# Editing a Minibinder Against a Cupin Domain

The target is a cupin domain from Bacillota.

Target sequence: MVVKLNNMEKQVRSELKGGKGDIHFLNCVSKDTIPNCRLLSYMTIPPEGSIGEHEHVEETECYVIKSGKGVVIDNGKKIDISAGDVVITGNGDVHSVINTENEDLEILAFIVLN

Starting binder: SAMLQLVKIMKQMTIDMRARLENALKYDKSLSKREQGMYRRIVRPLKYLEKVLQDMQEQAEAEEAQ

Every structure and binding outcome here is a computed prediction, not a measurement.

## 1. I42Q

Is the I42Q version a better binder than the current lead, our starting design? I42 sits in binder helix 2, with unknown contacts because the lead cannot be placed reliably on the target.

Prediction: No, it is a poorer binder in the model. Its placement is also uncertain, so contacts offer no explanation.

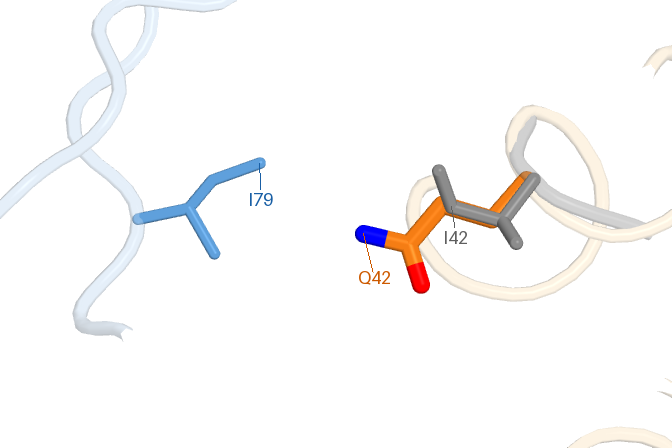
I42Q near target I79, with the old binder overlaid on the new pose (old side chain gray, new orange, target residues blue). Each close-up shows one of several predicted models, with close polar atoms joined by dashes; the discussion ignores those that don't recur across predictions.

## 2. R20H and V52L

Would R20H in helix 1 plus V52L in helix 2 count as affinity maturation? Neither original residue has known partners.

Prediction: No, the pair erodes predicted affinity. Docking remains unresolved, and neither edit can be blamed alone.

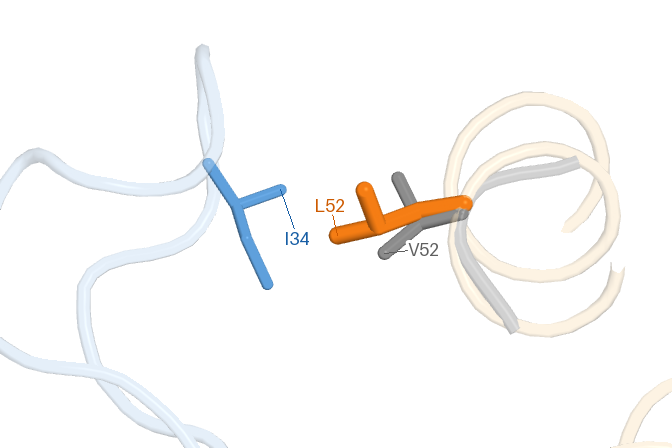
V52L near target I34, with the old binder overlaid on the new pose.

## 3. R20S

Is it correct that R20S, replacing that same arginine by itself, outperforms the current lead?

Prediction: Incorrect; it is expected to underperform. Serine gives up length and charge, but without a dependable pose we cannot say which matters.

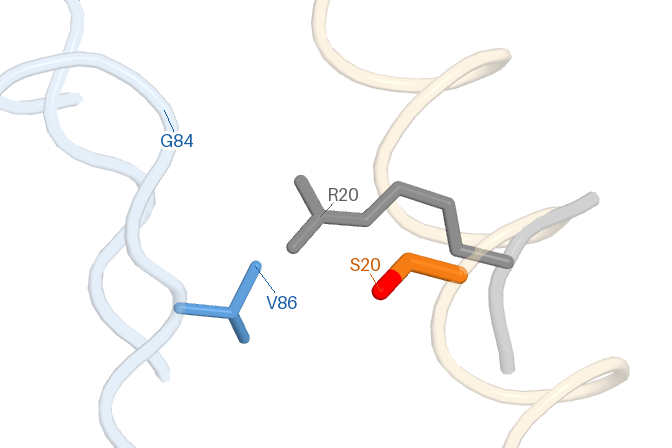
R20S with target G84 and V86.

## 4. R41A

What happens to binding when R41A trims a helix 2 arginine whose contacts are unknown?

Prediction: Modelled binding stays about the same. The candidate still has no settled position, and the edit is dropped.

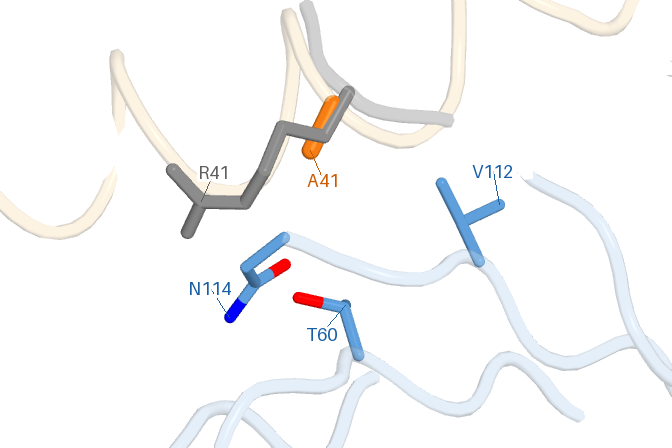
R41A with target T60, V112 and N114.

## 5. V52I and D55M

Do V52I and D55M, at two helix 2 positions without established partners, make a better binder?

Prediction: No, candidate and lead are computed to be on par. The added hydrophobicity leaves docking uncertain.

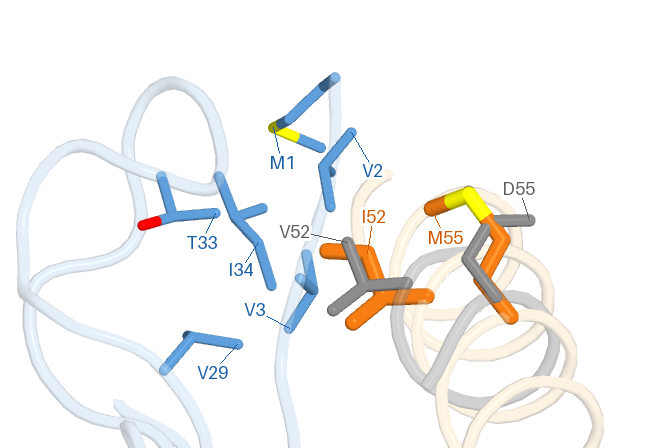
V52I and D55M with target M1, V3, V29 and I34.

## 6. L6K

Would L6K mature affinity? It puts a charge in helix 1, replacing a leucine whose contacts are unresolved.

Prediction: No, predicted affinity stays flat. With neither design reliably docked, this says little about the position.

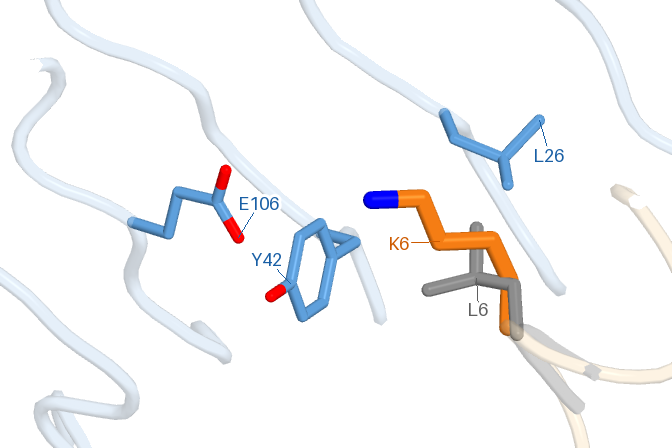
L6K with target L26, Y42 and E106.

## 7. M13Q

Can we say that M13Q outperforms the current lead? The partners of this helix 1 methionine are likewise unknown.

Prediction: No, it underperforms in the model. A hydrophobic side chain may be preferred, though no trustworthy pose shows why.

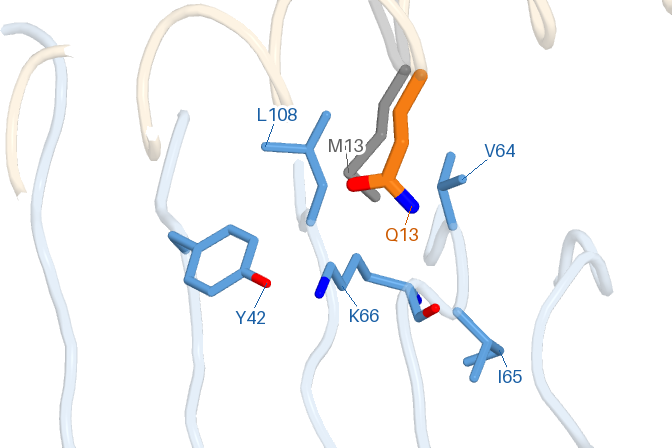
M13Q with target V64, K66 and L108.

## 8. L53F and M56Y

What happens to binding with L53F and M56Y, which put aromatic rings at two helix 2 positions of undetermined contact?

Prediction: Predicted binding rises sharply, and this candidate becomes the current lead. The binder now docks convincingly. Its F53 rests against target C28, L40 and L108, while Y56 meets target V3, K4, L5, M8 and C28 and hydrogen-bonds to the C28 backbone. The rings probably anchor the helix on this largely hydrophobic surface, although their shares of the gain cannot be separated.

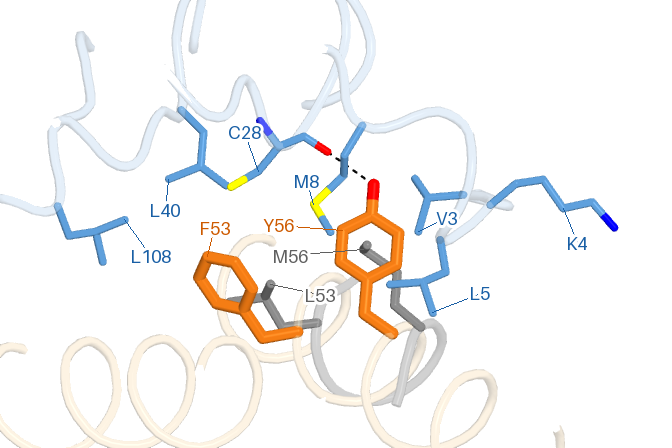
L53F and M56Y with target V3, L5, M8, C28, L40 and L108.

## 9. Y56F

Is the Y56F version a better binder? It removes the hydroxyl from the tyrosine that lies against the target's N-terminal segment and bonds to its C28 backbone.

Prediction: No, it is expected to bind more poorly. F56 keeps the same packing partners but loses the hydrogen bond, and binder V52 leaves target V29. The hydroxyl therefore seems to contribute beyond the ring.

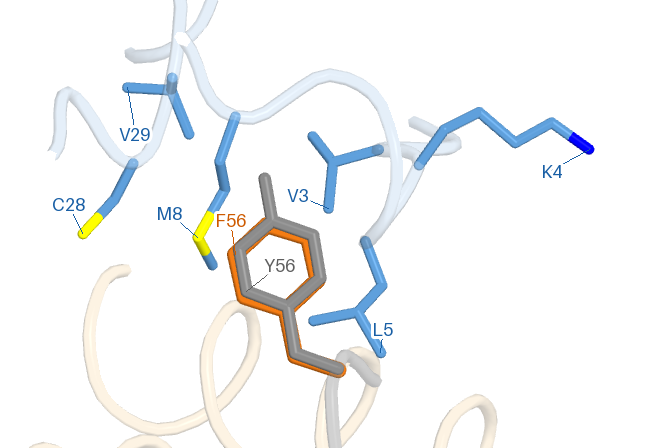
Y56F with target V3, K4, L5, M8, C28 and V29.

## 10. R20M

Would R20M be an affinity-maturing edit? In the current lead, R20 of helix 1 hydrogen-bonds to the backbone of target G84.

Prediction: No, it severely erodes computed affinity. Methionine touches target V86, but its side chain cannot donate a hydrogen bond. Arginine's long polar reach likely matters, which also fits the earlier histidine and serine candidates.

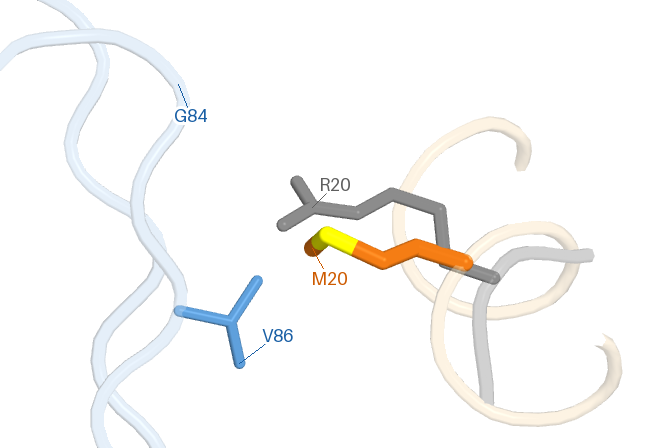
R20M with target G84 and V86.

## 11. M10E

Is it correct that M10E outperforms the current lead? M10, in helix 1, nestles against target C28, Y42 and L108.

Prediction: Incorrect; it is predicted to do far worse. Reliable docking disappears, plausibly because burying a carboxylate on this hydrophobic patch strips away its water without compensation.

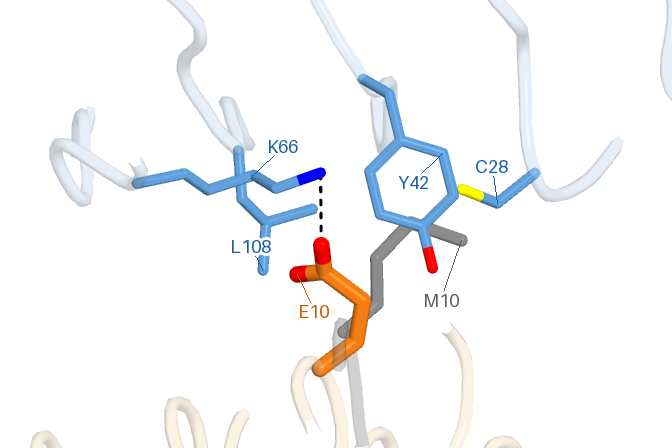
M10E with target C28, Y42, K66 and L108.

## 12. D55Y

What does D55Y do to binding? D55, in helix 2, only grazes target M1 and V3.

Prediction: Modelled binding goes down. The tyrosine finds no lasting partner, and binder Q59 loses its contact with target K4 and its hydrogen bonds to the V3 and L5 backbones. The ring may disturb the fit at this end of the helix.

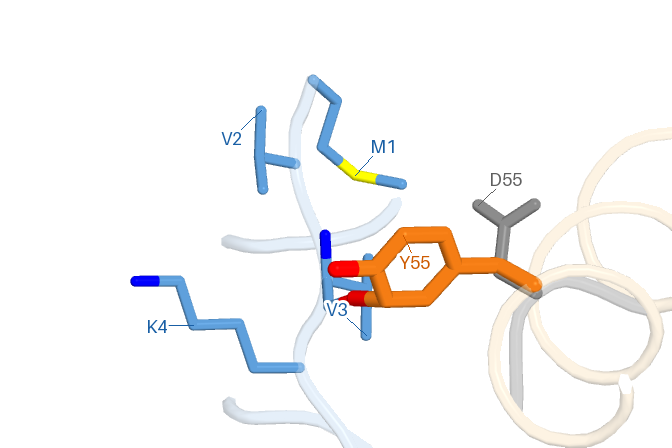
D55Y with target M1, V2, V3 and K4.

## 13. D55W

Does D55W, replacing the same lightly engaged aspartate, give a better binder?

Prediction: No, the model makes it a poorer one. W55 reaches target L5, and binder M10 gains target M8. However, binder Y56 and Q59 both lose target K4, and Q59 loses its bond to target V3. Both large rings at position 55 appear to cost their neighbours more than they add.

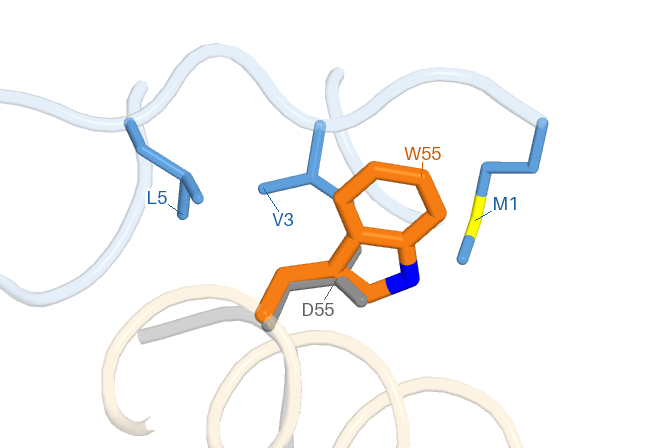
D55W with target M1, V3 and L5.

## 14. M17F

Would M17F mature affinity? M17, in helix 1, covers target C62, V64, V86 and F110.

Prediction: Yes, predicted affinity improves, and the edit joins the current lead. F17 keeps those partners, and its rigid ring may fit these hydrophobic strands better than flexible methionine. The gain comes despite lost hydrogen bonds from binder R34 to the target N91 backbone and from binder R41 to target T60.

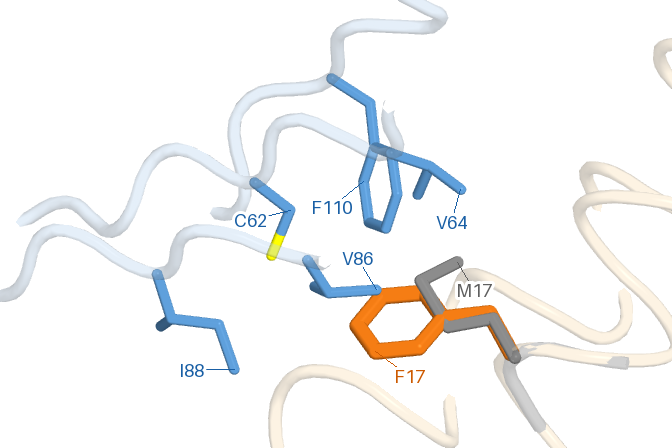
M17F with target C62, V64, V86 and F110.

## 15. P45V

Is it fair to say that P45V outperforms the current lead? P45 lies within helix 2 and touches target V112.

Prediction: Yes, by a wide computed margin, and it becomes the current lead. V45 retains target V112 and adds N36, C37 and F110. The broader packing probably helps, as may restoring the backbone NH that proline lacks and a helix uses for hydrogen bonding.

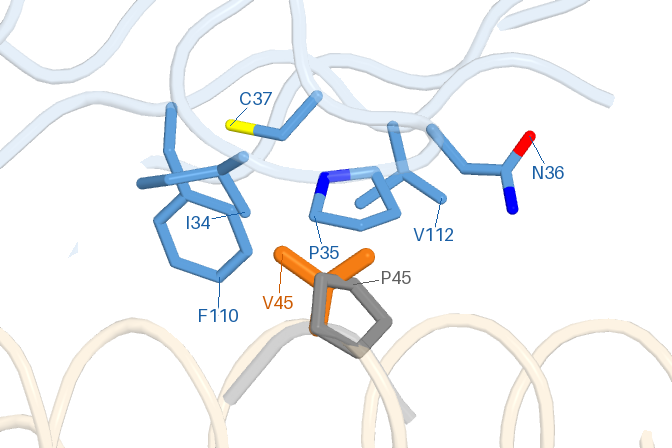
P45V with target N36, C37, F110 and V112.

## 16. I9D

What happens to binding with I9D? I9, in helix 1, leans on target K66.

Prediction: Binding is expected to stay put, so the lead keeps I9. Aspartate holds the contact and forms a salt bridge with K66. Binder L6 also reaches that lysine and binder E63 hydrogen-bonds to target N6, while binder M13 loses target L108. Gains and losses may cancel, and salt bridges often barely repay the cost of shedding water.

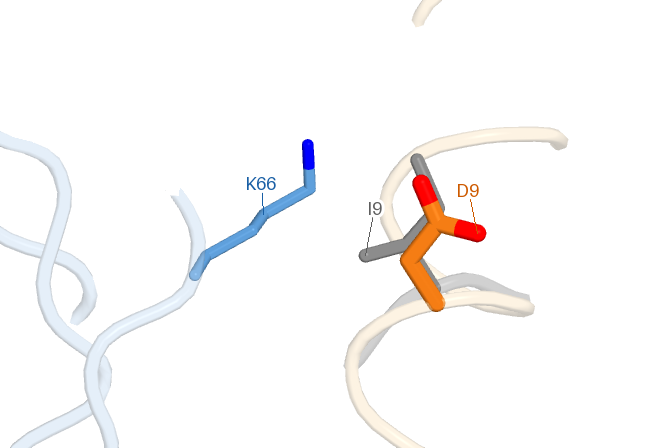
I9D with target K66.

## 17. L6V

Is the L6V version a better binder? L6, early in helix 1, sits against target Y42.

Prediction: No, it is predicted to be far poorer. Valine loses Y42 and merely brushes target L26, while binder M3 loses target M8 and L26. Valine is probably too short, and it favors helices less than leucine. The longer lysine was tolerated, though in a design without reliable docking.

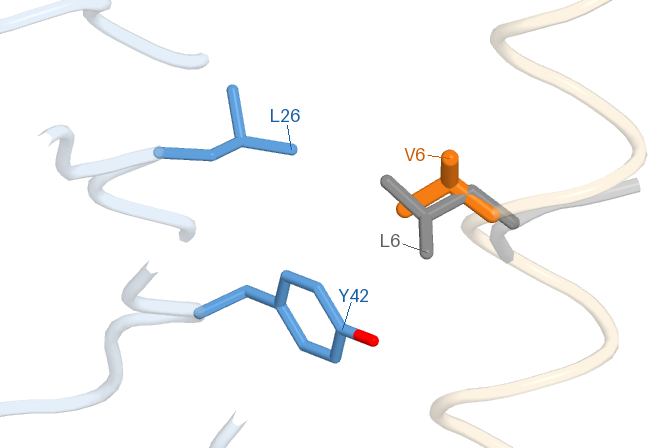
L6V with target L26 and Y42.

## 18. F53D and Y56W

Would F53D with Y56W count as affinity maturation? In helix 2, F53 contacts target C28, L40 and L108, while Y56 contacts target V3, K4, L5 and M8 and bonds to the C28 backbone.

Prediction: No, modelled affinity falls steeply. D53 holds no consistent contact. W56 lies against target V3, L5, M8, C28, V29 and L40, bonding to the V3 backbone instead. Binder M3, L49 and V52 lose target L26, F110 and I34, respectively. A charge facing hydrophobic strands is a plausible cause, but neither edit is tested alone.

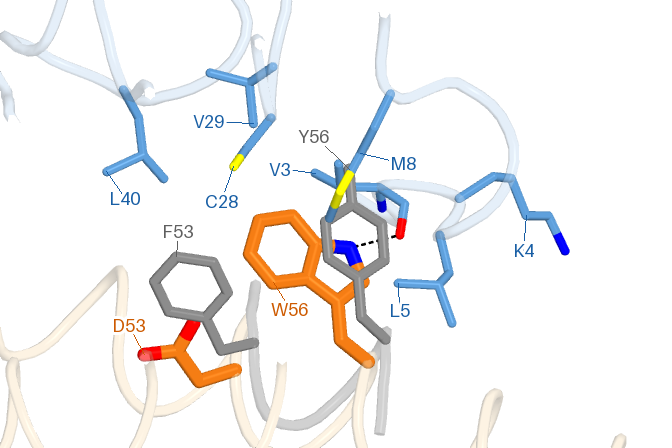
F53D and Y56W with target V3, L5, M8, C28, V29 and L40.

## What the predictions favor

The best design is candidate 15, carrying M17F, P45V, L53F and M56Y. It is predicted to bind far better than the start, with a confidently modelled interface.

Final binder: SAMLQLVKIMKQMTIDFRARLENALKYDKSLSKREQGMYRRIVRVLKYLEKVFQDYQEQAEAEEAQ

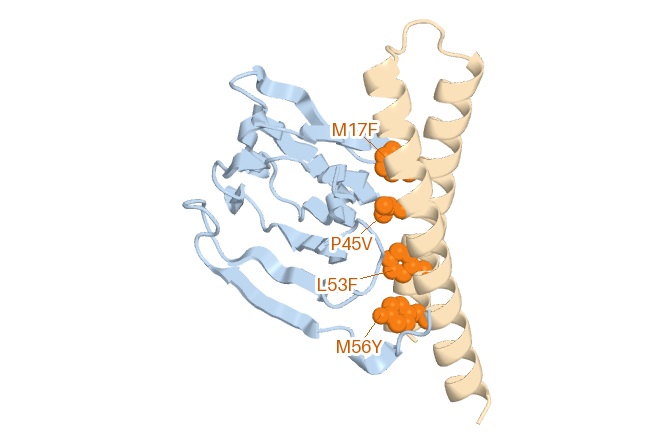
The final complex, with the target pale blue, the binder pale orange and side chains that differ from the start as orange spheres.

The predictions favor two helices presenting a hydrophobic face to the target's strands. On the binder, that means an aromatic F17 over target C62, V64, V86, I88 and F110, valine rather than proline at 45, and the aromatic pair F53 and Y56. Helix 1 also benefits from the nonpolar reach of L6, M10 and probably M13, while I42 and L49 extend the helix 2 face over target F110.

The favored polar side chains reach the target's backbone: binder R20 bonds to target G84, the Y56 hydroxyl to target C28, and Q59, never itself edited, to target V3 and L5. An added salt bridge to target K66 brings no predicted advantage.

The predictions argue against an acid at binder position 10 and probably 53, shortening L6, large rings at 55, and giving up the hydrogen bonds of R20 or Y56.